User: How can a small helical binder hold a surface of strands and loops that offers nonpolar side chains mixed with backbone polar groups and charges? The target is a response regulator transcription factor from Salinicola.

Target sequence: MAELHLLIHGEGALSLESWRRYLVRRCQRVTLFHRVEQAVPAVEAGDVNALILLAGGDDFSNSLETLRRLRDRLELPILVIADVMSSGHAARFLDAGADDFLAADTDAREVLARVRCKCRRSNTPPGLVISAGGLMIDMTTMEVRWQGLTIHPSAKELLILKALASQPYRVFTKAQLEQILYGAGFCAKSNTIQVFIHALRKMTHRDAILTVRGVGYCLGPAPA

Starting binder: SEEAEEEAEEFEELAEKIQEALYKLISKAAKESPELYKELLEAFEAFAVFVHKKLEEMEKKAQ

Structure prediction before any mutation:
């Protein structure tokens, strides 16, 4: 079973931390975000499969607005979970762009099954091949090639490669790469990023990843 | 402030376009001219340092 990485946002009475803990027991990775502007970079930087919007309180207007802003900018599956306060709200959320609408008392196994179902039926970006700078990453099979030769990065090394290859001319700071690997608020005490970069260069080429001194790392331009 | 954040986002978007253009030129030069490749790579790195420093300055002024 492929691992799921979910983004979760919540408003109103539904406890965001309680839902994070509820879902993390049954899937591999759950990341919280608080502002819509944070969701777009997180989706582009990470291997995110779906977004869960916790719609709560007596006034769903803010949750509907949030959903519309998310849908305008993101194509991944978005599932809304809400207290069942009124039967008319499901249609409003679905018309606004939600892929599913679920009651807050829905079992976590059903929630995850619906997420997996929507991911199989959607045109999710991780299902595409990323090709840049001599790298090819098949997100369906997780096969990685460097200049046509298969390489075998670890899970964390692959996350770095995906980030760099998705935005090949962007220079990622150490902190940005750490956020991609470990989530917001993490503070590593070691030079873990430098170790991963070293390993990636050994399996590819020293020029496959550029170090920009004082700034960070980017994918090396395509070699001849 | 929101105005300073918007200015930083606009600057970052422009910087990305310039970085993309330089990156593509570097890729072409890799096959044709080692001297041009080196010069363009140095320019790309210098621009990235400038962008980083400028964004840090804009963030400090936003506070």

Expert: It has to cover nonpolar surface without leaving buried polar groups unpaired. Here the binder's first helix lies against the target loops carrying Y169 and P221, while its second meets target strand residues L210, V215 and C218. All structures and outcomes here are computed, and none is measured.

User: If the E16L variant were made, would it lose grip on the target?

Expert: No, its predicted grip tightens greatly. On the first helix, E16 only grazes target Y169, whereas leucine packs against both Y169 and R170. Its nonpolar shape probably suits the ring and the arginine's hydrocarbon stem. This variant becomes the incumbent, the best design so far and the base for further replacements.

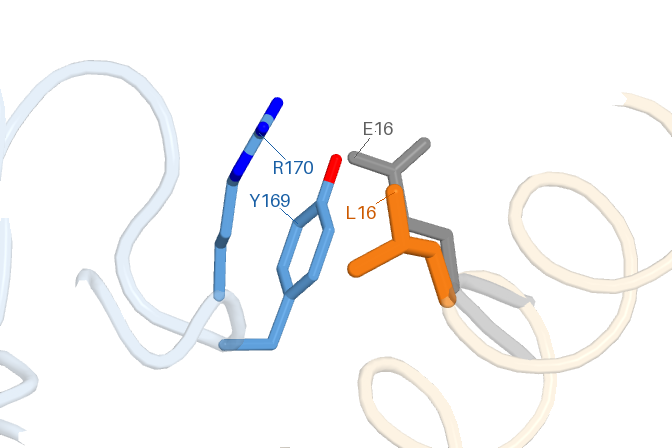
E16L beside target Y169 and R170, with the old side chain gray, the new one orange and target residues blue. Throughout, dashed lines are the polar contacts of just the one model drawn; only those that persist from model to model count as bonds in the text.

User: What does E45Q do to binding?

Expert: Nothing notable; predicted binding holds steady. Glutamate and glutamine at this second-helix position both rest on target L210 and V212, suggesting that the negative charge matters little. The incumbent stays.

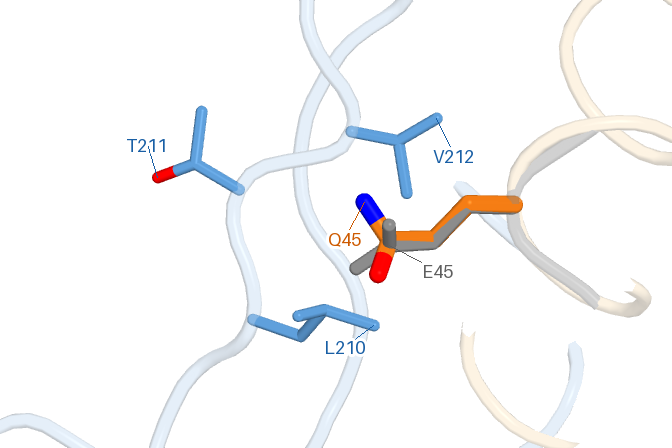
E45Q beside target L210, T211 and V212.

User: Consider L22I+A30R. Does it raise, lower, or preserve binding?

Expert: It is predicted to preserve it. On the first helix, position 22 makes no lasting target contact either way. A30 skims target A222, while arginine forms a salt bridge with D207 and hydrogen bonds to the P221 and A222 backbone. However, binder L41, F44 and E45 lose their packing on target L210, perhaps offsetting the gain. Neither replacement is kept.

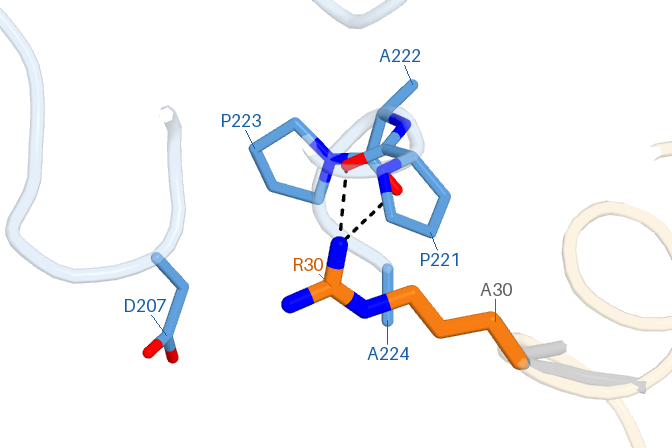
A30R with target D207 and P221 through A224.

User: Is H52V likely to be harmful to binding?

Expert: Yes, it is predicted to be very harmful. Both residues sit against target V215 from the second helix, so the contacts do not explain the loss. Valine's shorter reach or poorer fit to a helix may contribute. H52 stays.

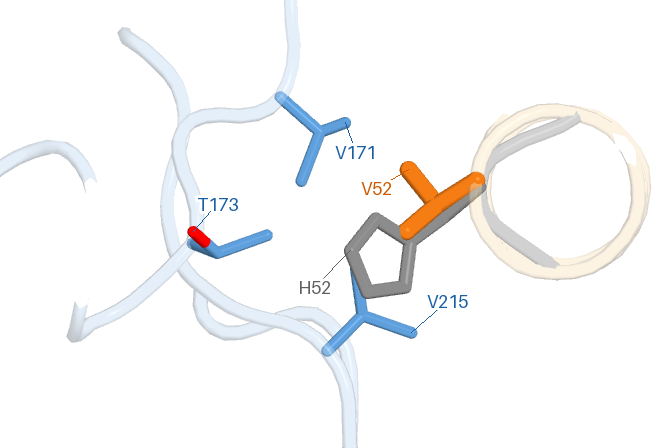
H52V near target V171, T173 and V215.

User: Would the E45I variant lose grip on the target?

Expert: No, its modelled grip stays about the same. Isoleucine only brushes target L210 and V212, where glutamate packs, and binder L41 comes away from L210. A more hydrophobic side chain evidently need not fit more closely. The incumbent is unchanged.

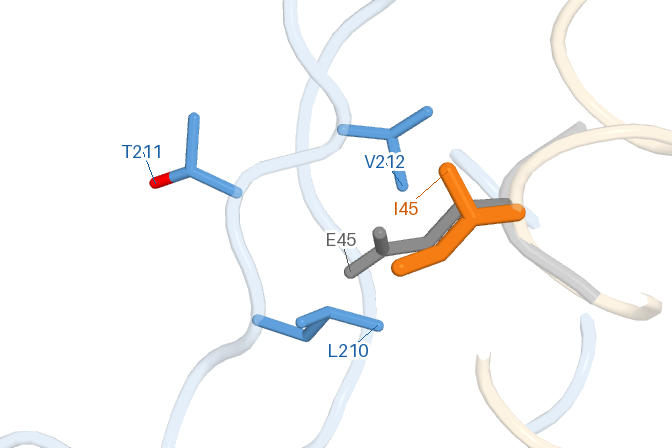
E45I beside target L210, T211 and V212.

User: What does L16F+E20S do to binding?

Expert: It sharply weakens predicted binding. Phenylalanine still meets target Y169 and R170, and serine, a helical turn along, keeps glutamate's contact with Y169. The ring may be too bulky or the serine too small, but the contacts settle neither possibility. Both replacements are dropped.

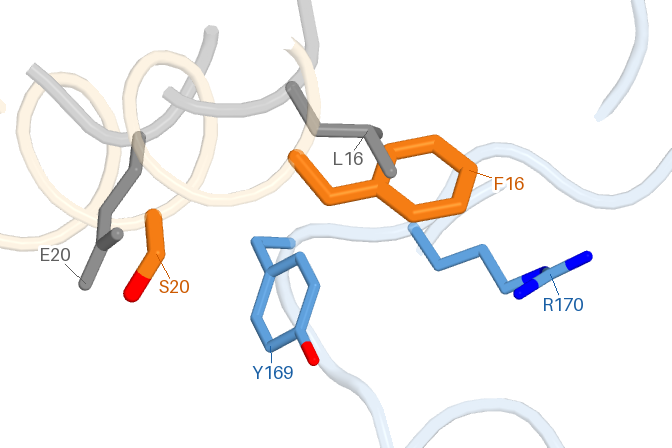
L16F+E20S with target Y169 and R170.

User: Take L16I+Y37M. Does it raise, lower, or preserve binding?

Expert: It lowers computed binding greatly. Isoleucine keeps target Y169 but loses R170, and methionine on the second helix gives up the light touch of Y37 on target P221 and A222. Binder F44 and E45 also leave target L210. Side-chain branching at position 16 may matter, though either replacement could be responsible. The incumbent stands.

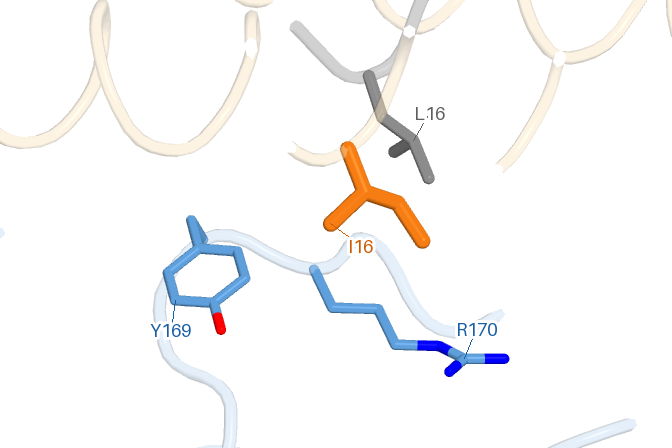
L16I beside target Y169 and R170.

User: Is A48D likely to harm binding?

Expert: Yes, severe harm is expected. A48, on the second helix, lies just within reach of target V171, V212 and V215. With aspartate, the binder cannot be placed reliably on the target. Forcing a larger, charged group among these valines probably costs it its water without supplying a polar partner. Alanine stays.

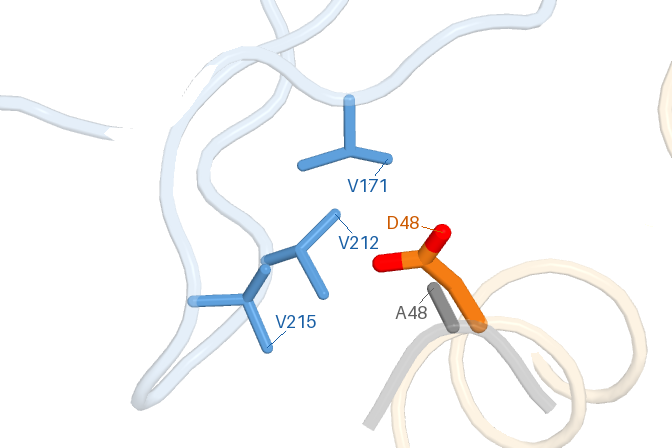
A48D with target V171, V212 and V215.

User: If Q19E+I26L were made, would it lose grip?

Expert: Yes, its predicted grip loosens. On the first helix, Q19 hydrogen bonds to the backbone of target Y169, whereas glutamate only skirts Y169, R170 and V171. Position 26 rests on target P221 with either side chain. The lost bond is a plausible cause, although this pair does not isolate it. Neither is carried forward.

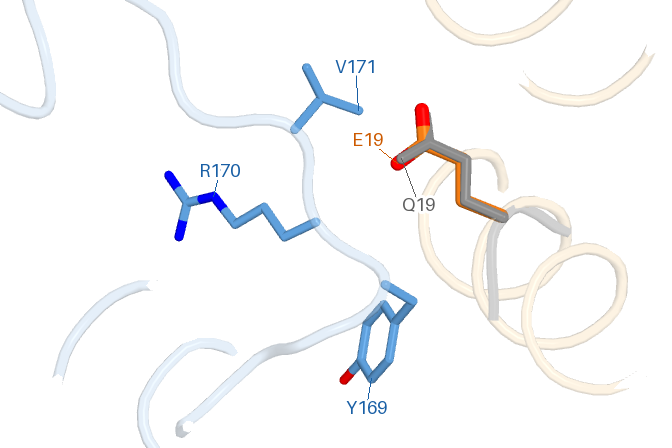
Q19E near target Y169, R170 and V171.

User: What does Y23Q do to binding?

Expert: It greatly weakens modelled binding. From the first helix, Y23 packs against target P168, Y169, L219 and P221 and hydrogen bonds to the L219 and G220 backbone. Glutamine retains P221 and bonds to the backbone of target G133 instead. The binder shifts, gaining some contacts near target Y169 but losing those of binder Q19 and E20. Tyrosine appears to hold the helix in position, and it stays.

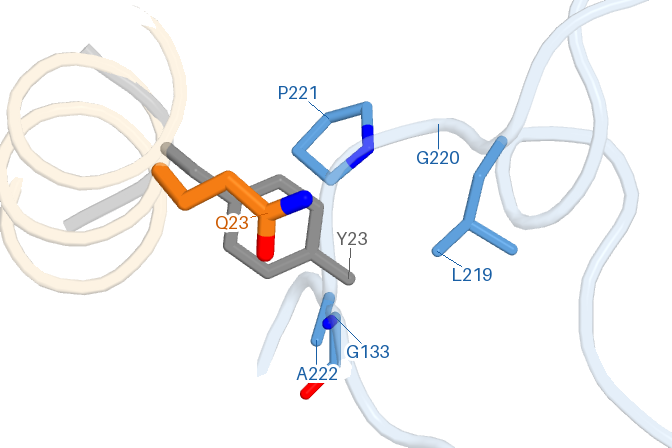
Y23Q with target G133 and L219 through A222.

User: Consider Q19A. Is binding raised, lowered, or preserved?

Expert: Lowered, according to the prediction. Alanine hardly reaches target Y169, and its side chain cannot hydrogen bond to that backbone. Together with the glutamate variant, this suggests a role for glutamine's amide as a hydrogen-bond donor. Q19 is retained.

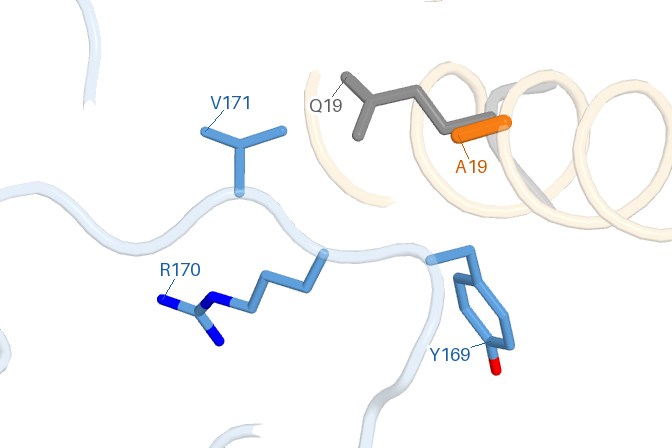
Q19A near target Y169, R170 and V171.

User: Is Y37F+F44M likely to be harmful?

Expert: Yes, the predicted loss of binding is large. F37 settles more closely on target P221 than tyrosine does. But where F44 on the second helix packs against target V171, L210 and C218, methionine only grazes the latter two, and binder E45 loses L210. Losing the broad ring at position 44 may be the cause, though the effects cannot be separated. The pair is dropped.

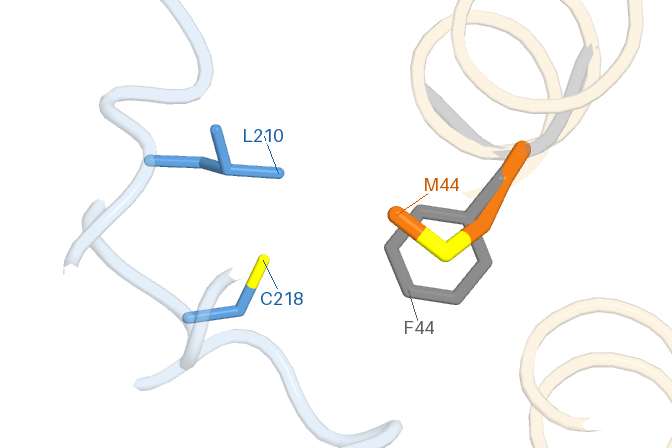
F44M beside target L210 and C218.

User: Would the Y23E variant lose grip on the target?

Expert: Yes, its computed grip loosens drastically, and no dependable bound arrangement emerges. As with glutamine, the ring that spans the target's Y169 and P221 loops is gone, and a charge there may add a further penalty. The incumbent keeps Y23.

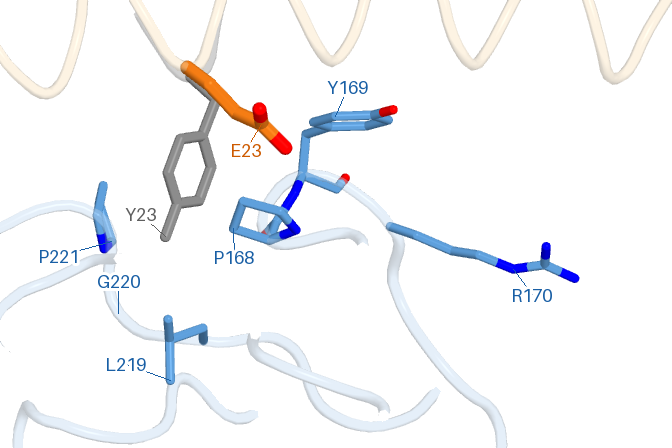
Y23E with target P168 through R170 and L219 through P221.

User: What does I26M+E45K do to binding?

Expert: It strengthens predicted binding. Methionine lies on target P221 as isoleucine does. Lysine keeps target V212 but leaves L210, as do binder L41 and F44. These contacts do not explain the gain, and neither replacement can take the credit alone. The pair joins E16L in the new incumbent.

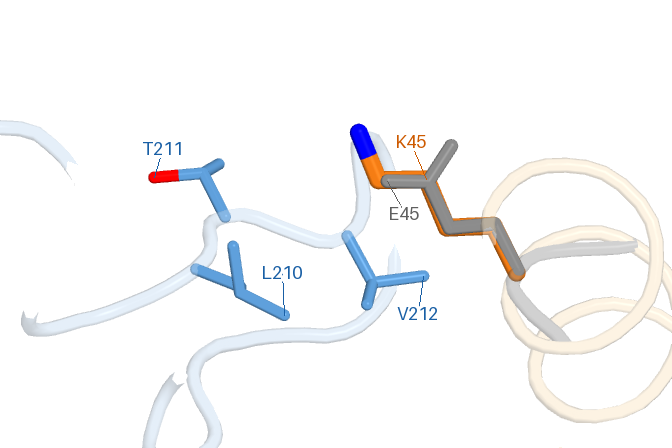
E45K beside target L210, T211 and V212.

User: Consider E6R+A30R. Does it raise, lower, or preserve binding?

Expert: It lowers expected binding greatly. Position 6, early in the first helix, has no persistent target contact before or after. A30 now rests on target P221, and arginine trades that for a salt bridge with D207 and packing on P223. The binder shifts, and its L41 regains target L210. The shift may be involved, but the cause is unclear. Neither replacement is kept.

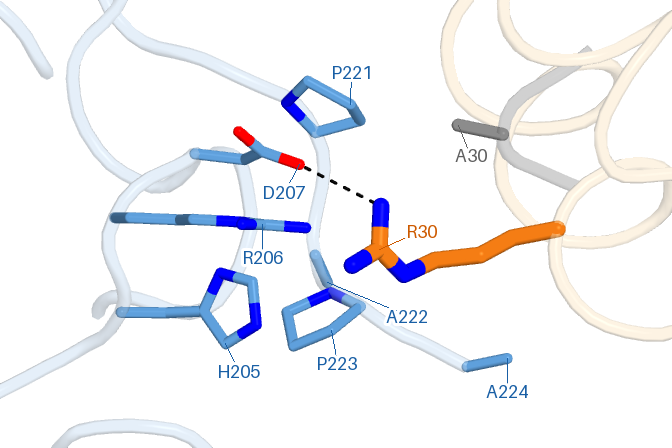
A30R with target H205 through D207 and P221 through A224.

User: Is L14A likely to harm binding?

Expert: No, it is predicted to be neutral. Neither side chain at this first-helix position steadily engages the target, which may be why trimming it is tolerated. The incumbent stays.

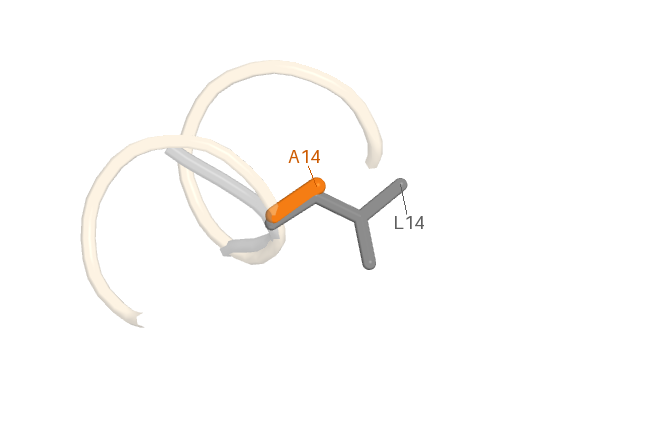
L14A on the binder, with no target residue close enough to be drawn.

User: If A30R+E56M were made, would it lose grip?

Expert: No, its predicted grip is about the same. R30 bridges to target D207, keeps the packing on P221, bonds to that proline's backbone and reaches P223. Position 56, on the second helix, has no stable target contact either way. The added polar bonds may only repay the cost of shedding water and immobilizing arginine. The pair is not adopted.

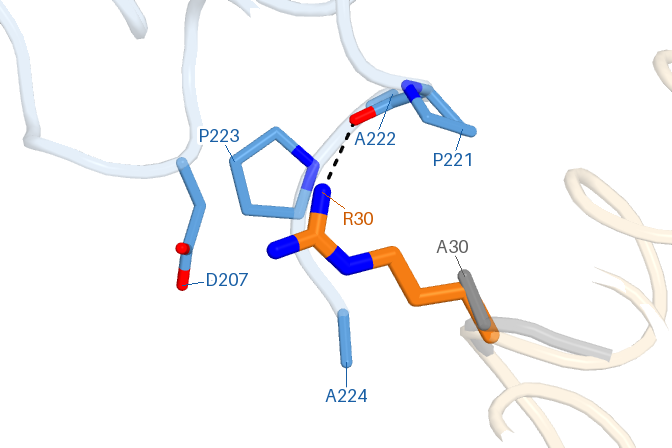
A30R near target D207 and P221 through A224.

User: What does E12N do to binding?

Expert: Nothing notable; computed binding holds steady. E12 on the first helix forms a salt bridge with target R170, while asparagine makes no lasting contact. The bridge seems to add little, perhaps because water competes for both charges. E12 stays.

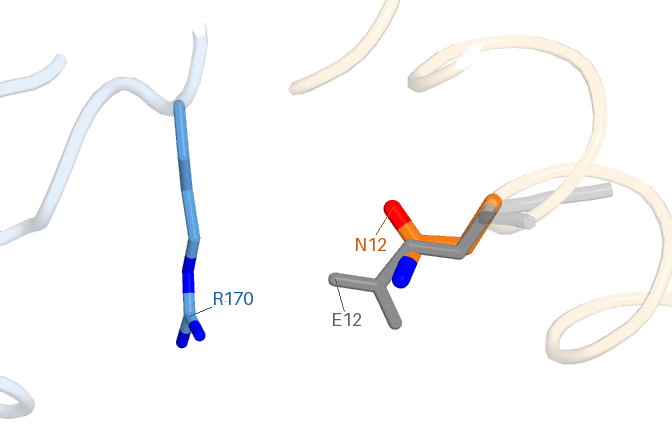
E12N beside target R170.

User: Which design is best overall?

Expert: The incumbent with E16L+I26M+E45K, which is predicted to bind far better than the start and has a confidently modelled interface.

Final binder: SEEAEEEAEEFEELALKIQEALYKLMSKAAKESPELYKELLEAFKAFAVFVHKKLEEMEKKAQ

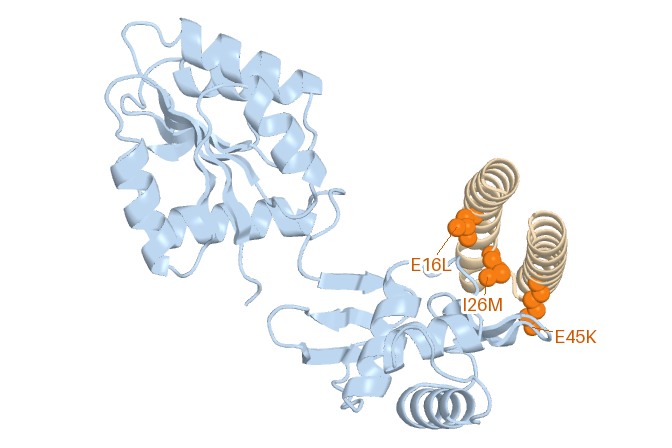
The whole final complex, with the target pale blue, the binder pale orange and the E16L, I26M and E45K side chains as orange spheres.

User: What does this target want from a binder?

Expert: The predictions favor well-fitted nonpolar packing supported by hydrogen bonds to the target's backbone. On the binder's first helix, that means tyrosine at 23 spanning the target's Y169 and P221 loops, leucine at 16 against Y169 and R170, and glutamine at 19 bonding to the Y169 backbone. On the second helix, they favor a small, uncharged alanine at 48 by the target's valines and histidine at 52 on V215. Phenylalanine at 44 probably matters too, though that evidence comes from a pair. Binder M26 and K45 are favored together, with position 45 otherwise fairly tolerant.

The predictions argue against aspartate at 48, valine at 52, and trading the ring at 23 for glutamine or glutamate. Other hydrophobic residues should not be assumed to stand in for leucine at 16. Salt bridges to target D207 or R170 show no clear predicted benefit, so the packing and backbone bonds around binder Y23 come first.